Researcher: An isoleucine on a target helix lies at the heart of this site, surrounded by hydrophobic binder side chains. The target is GrdX from Bacillota, and the design is a 66-residue minibinder.

Target sequence: MIITNNPAVTAAYEQMKNVRYVEGSYRDVLVEVRNLVHIGHELVTHPLMGSLKPNETPYRSVVVSDEPVQGCHTEAILIIEESIAVFDRFARTARPDRGAHASEIAKRDFREIDLSLLKSALDA

Starting binder: QSIEEDFEFMLKNLEKFKPSESFRKYIKELIVNSKFDPSDFKSPKDLKDAFYSYLYEMIFEYQEKQ

Modeller: All structures and binding effects here are computed predictions, with no experimental measurements behind them.

Researcher: The first round is K48L, in binder helix 3. What happens?

Modeller: K48L is expected to hurt. The lysine rests against target L117 and hydrogen-bonds to target S120. Leucine cannot make that bond, which may be why the variant has no reliable pose.

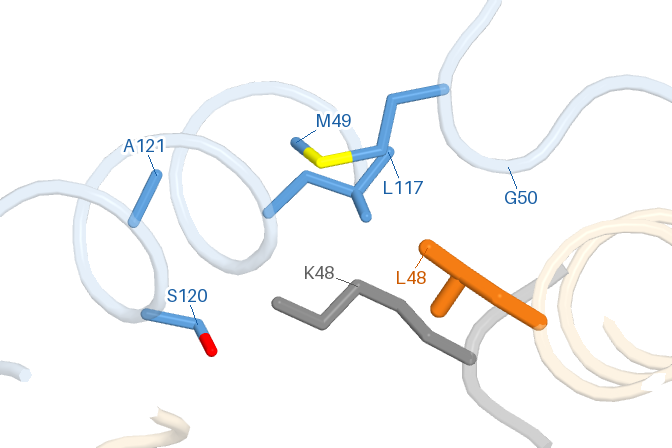
K48L near target L117 and S120, with the old side chain gray, the new one orange and target residues blue. Only one of the repeated predictions is pictured each time, with dashes for its possible hydrogen bonds; the text counts only contacts that most of the models share.

Researcher: And L55I, on the same helix?

Modeller: L55I is predicted to bind about as well. Either side chain meets target I113, though binder I59 loses its contact there. The starting sequence remains the working design.

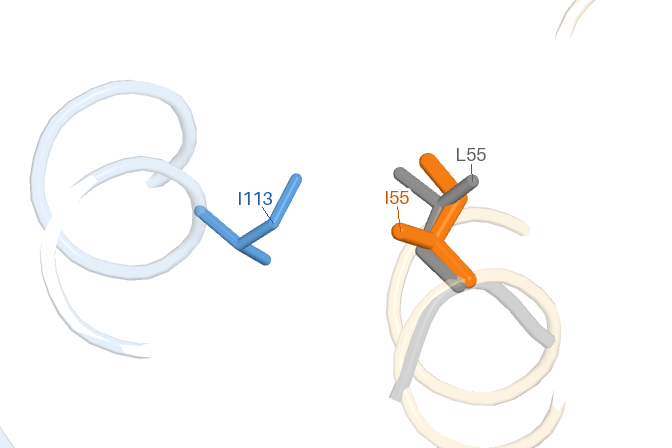
L55I beside target I113.

Researcher: What about Y52Q, also in helix 3?

Modeller: Y52Q underperforms in silico. The tyrosine lies against target G50, I113, S116 and L117, and hydrogen-bonds to S116. The variant cannot be placed confidently, perhaps because glutamine lacks the ring's broad surface.

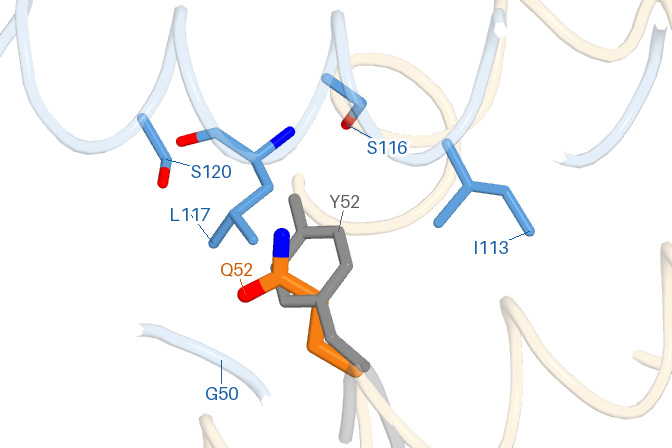
Y52Q laid onto the earlier pose, with target I113, S116 and L117.

Researcher: How does nearby A50I fare?

Modeller: A50I is predicted to bind worse. The alanine only grazes target L52, and the variant's pose is uncertain, so the contacts leave the cause open.

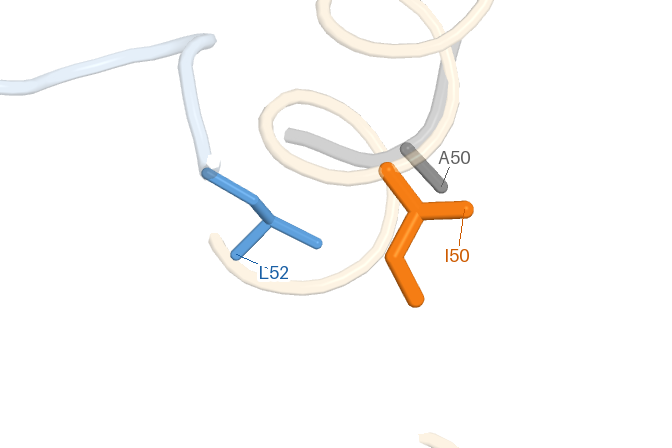
A50I beside target L52.

Researcher: Suppose F9R in helix 1 comes with D49Q and Y52H in helix 3?

Modeller: Together they are expected to hurt. Binder F9 touches target S120 and D123, binder D49 hydrogen-bonds to the backbone of target G50, and binder Y52 covers the target helix around S116. No dependable pose emerges, and no single mutation can be blamed.

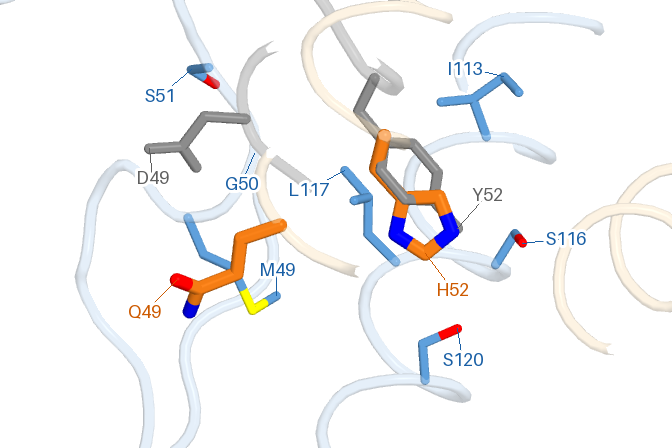
Y52H and D49Q near target G50, I113 and S116.

Researcher: What of P19L, in the loop after helix 1, with D49N and Y56F in helix 3?

Modeller: This combination is predicted to bind far better and becomes the working design. Binder L19 meets target E112 and I113, where proline meets D109 and E112. Binder N49 keeps the bond to target G50. Binder F56 retains the tyrosine's contacts with target T57, F110 and I113, and adds D114 and L117.

Elsewhere, the backbone of binder K18 gains a hydrogen bond to target E112, while binder F9 loses its contacts. Shedding the hydroxyl plausibly suits a largely nonpolar patch, but the credit belongs to the set.

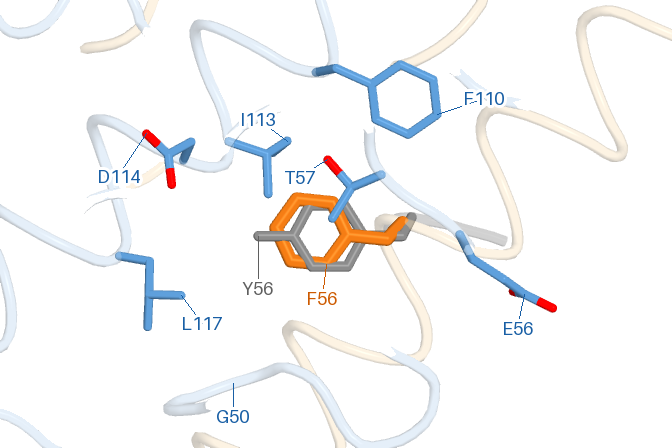
Y56F among target T57, F110, I113, D114 and L117.

Researcher: And F60I, a turn further along helix 3?

Modeller: F60I outperforms the working design in silico and is kept. Phenylalanine contacts target E56, R98, G99 and F110, while isoleucine holds just R98 and F110 in this round. The smaller side chain may fit more easily, but the contacts alone do not explain the gain.

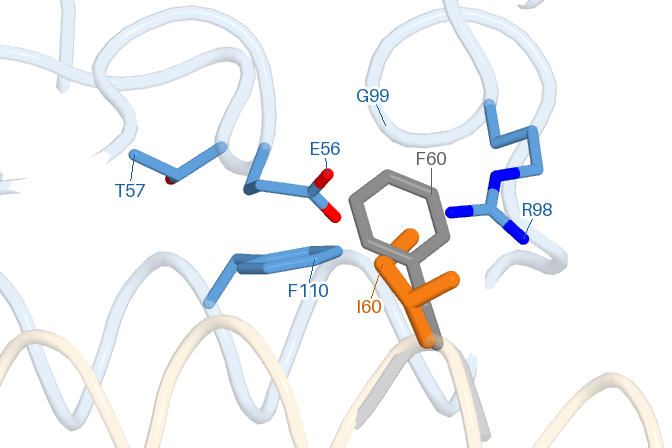
F60I near target E56, R98, G99 and F110.

Researcher: How about L55V, F56Y and Q63R, all in helix 3?

Modeller: That variant is predicted to bind far worse, and its placement is unreliable. It shortens a side chain touching target I113, restores the hydroxyl near target F110, and replaces a glutamine bonded to the backbone of target S103. Any of these could contribute.

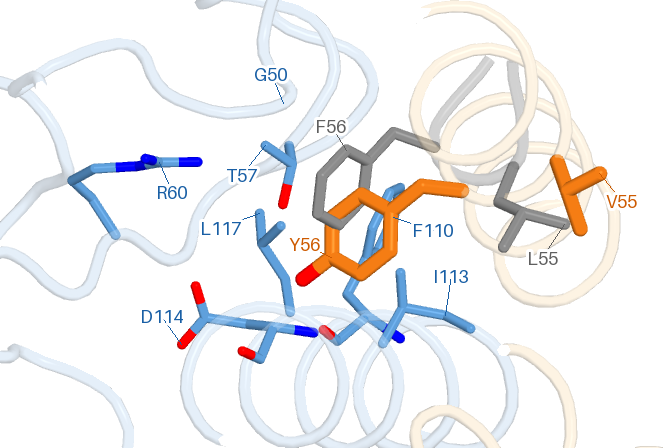
F56Y and L55V laid onto the earlier pose, with target T57, F110 and I113.

Researcher: Back in the binder loop, what does F17K do?

Modeller: F17K is expected to diminish binding sharply. The ring lies across target L115, S116 and K119. Lysine keeps only the S116 packing and brings its positive charge close to K119, while binder K18 loses its bond to target E112. Lost packing and repulsion probably both matter.

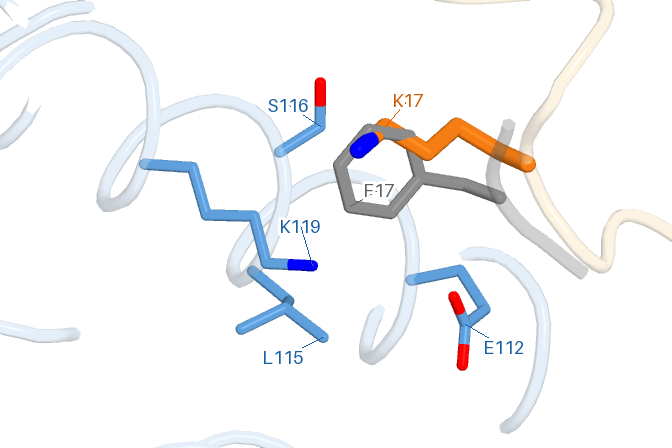
F17K near target E112, L115, S116 and K119.

Researcher: And Y52K?

Modeller: Y52K underperforms heavily in silico, with no trustworthy pose. Tyrosine packs against target I113 and L117 while bonding to S116. As with glutamine, a flexible polar chain seems a poor substitute for a ring that does both jobs.

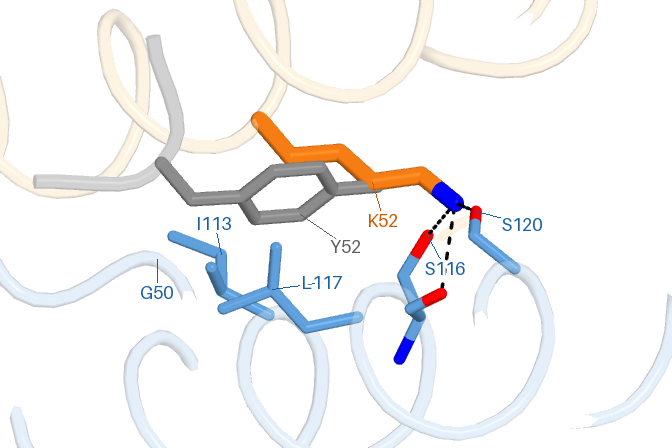
Y52K near target I113, S116 and L117.

Researcher: What comes of N49M, S53A and F56L together in helix 3?

Modeller: They are predicted to bind far worse. Methionine touches target L117 but gives up the bond to target G50. Alanine loses the serine's bonds to the target backbone at G50 and L52. Leucine keeps target F110 and I113 but misses T57 and L117. Both hydrogen bonding and packing suffer, and their effects cannot be separated.

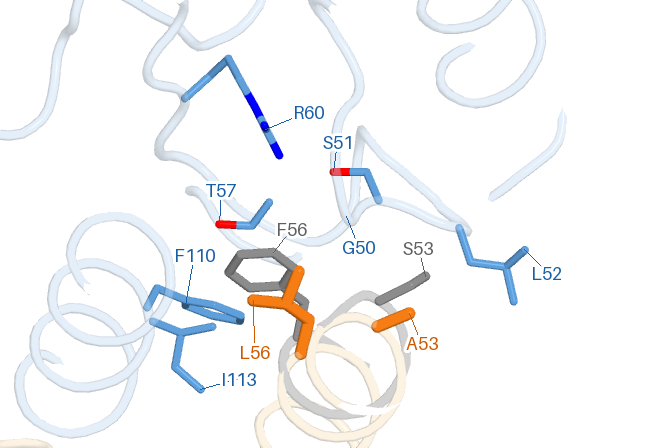
F56L and S53A near target G50, L52, T57 and F110.

Researcher: What about E64Q, near the end of helix 3?

Modeller: E64Q is expected to hurt. The glutamate's salt bridge with target R98 gives way to a hydrogen bond with target D97, suggesting that the charge pairing is worth more.

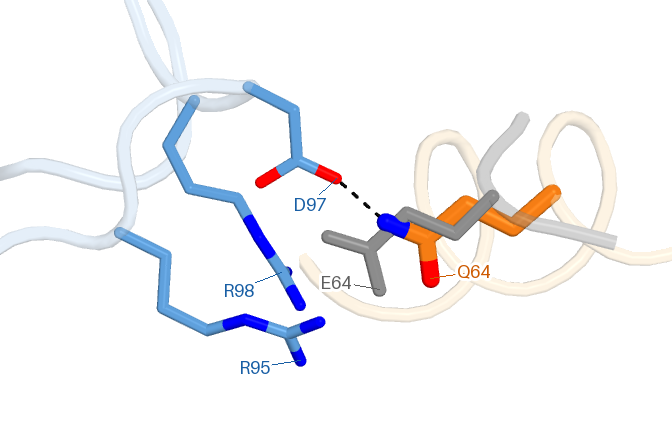
E64Q near target D97 and R98.

Researcher: And next door, Q63D?

Modeller: Q63D is predicted to boost binding and joins the working design. Glutamine touches target A102 and bonds to the backbone of target S103. Aspartate bonds to both the backbone and side chain of S103, and sits against target A106. The short carboxylate appears well matched to this junction of loop and helix.

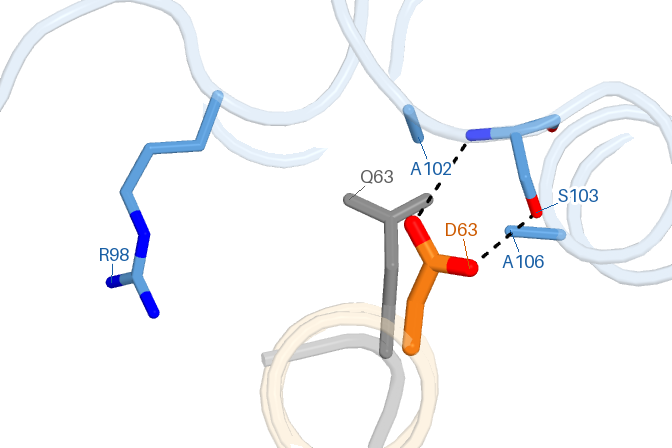
Q63D near target A102, S103 and A106.

Researcher: How does K48V compare?

Modeller: K48V is predicted to bind far worse. Valine loses the hydrogen bond to target S120 and merely brushes target G50 and L117. Taken with K48L, this suggests the position needs reach and a polar tip.

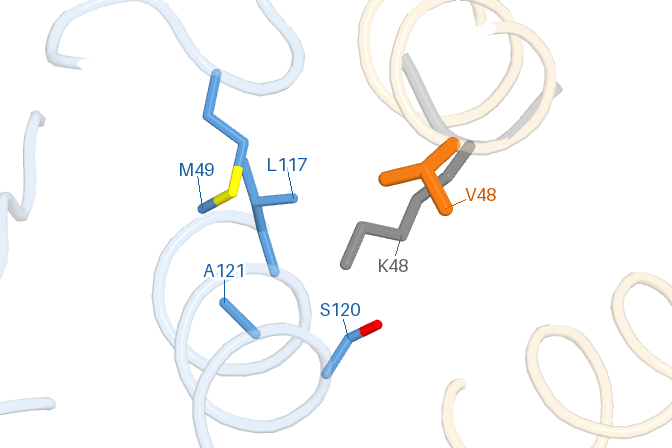
K48V near target L117 and S120.

Researcher: What does L14K do in helix 1?

Modeller: L14K is expected to hurt greatly, leaving no credible pose. The leucine hardly reaches target I113 and S116, so direct contacts explain little. It may support the binder's own core, where a charge would be costly.

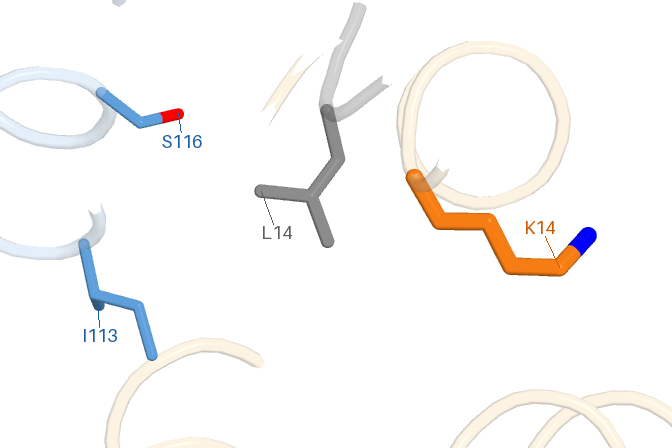
L14K near target I113 and S116.

Researcher: And A50W?

Modeller: A50W underperforms by a wide margin in silico. Tryptophan makes fuller contact with target L52 than alanine does, but binder F17 trades target L115 and K119 for I113, and binder F23 loses target D109. Since A50I also fares worse, bulk here may disturb how the binder sits.

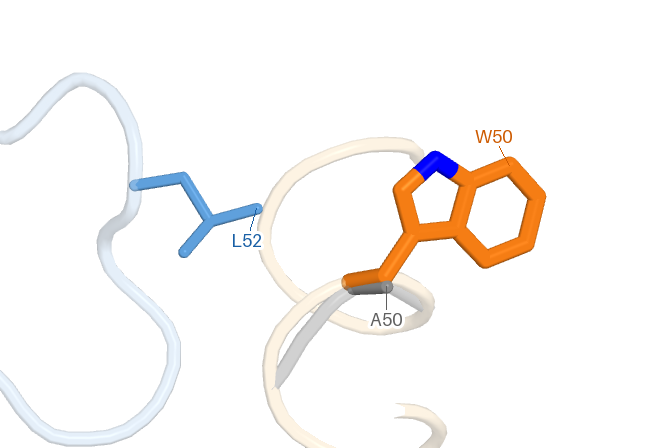
A50W beside target L52.

Researcher: Which design comes out best overall?

Modeller: The one carrying P19L, D49N, Y56F, F60I and Q63D. It is predicted to bind far better than the start, with a confidently modelled interface.

Final binder: QSIEEDFEFMLKNLEKFKLSESFRKYIKELIVNSKFDPSDFKSPKDLKNAFYSYLFEMIIEYDEKQ

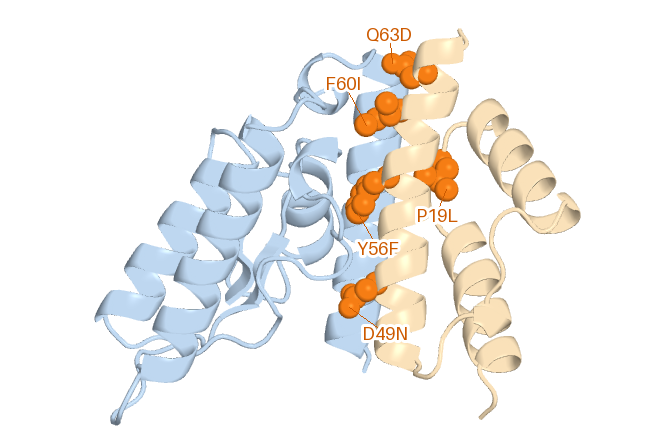
The final complex, with the target pale blue, the binder pale orange and the mutated side chains as orange spheres.

Researcher: So what does this target want from a binder?

Modeller: The predictions favor a hydrophobic face over target F110, I113 and L117, built from binder aromatics Y52 and F56 and aliphatic L55, I59 and I60. The binder loop extends it, with L19 against target I113 and F17 across target L115 to K119.

Around that face, they favor specific polar partners: binder K48 for target S120, binder N49 and S53 for the target backbone at G50 and L52, binder D63 for target S103, and binder E61 and E64 for target R98. The support for L19, N49 and F56 comes only from combined mutations.

On the binder, they argue against lysine at 14 or 17, replacing the tyrosine at 52, aliphatic side chains at 48, bulk at 50 and neutralizing the charge at 64.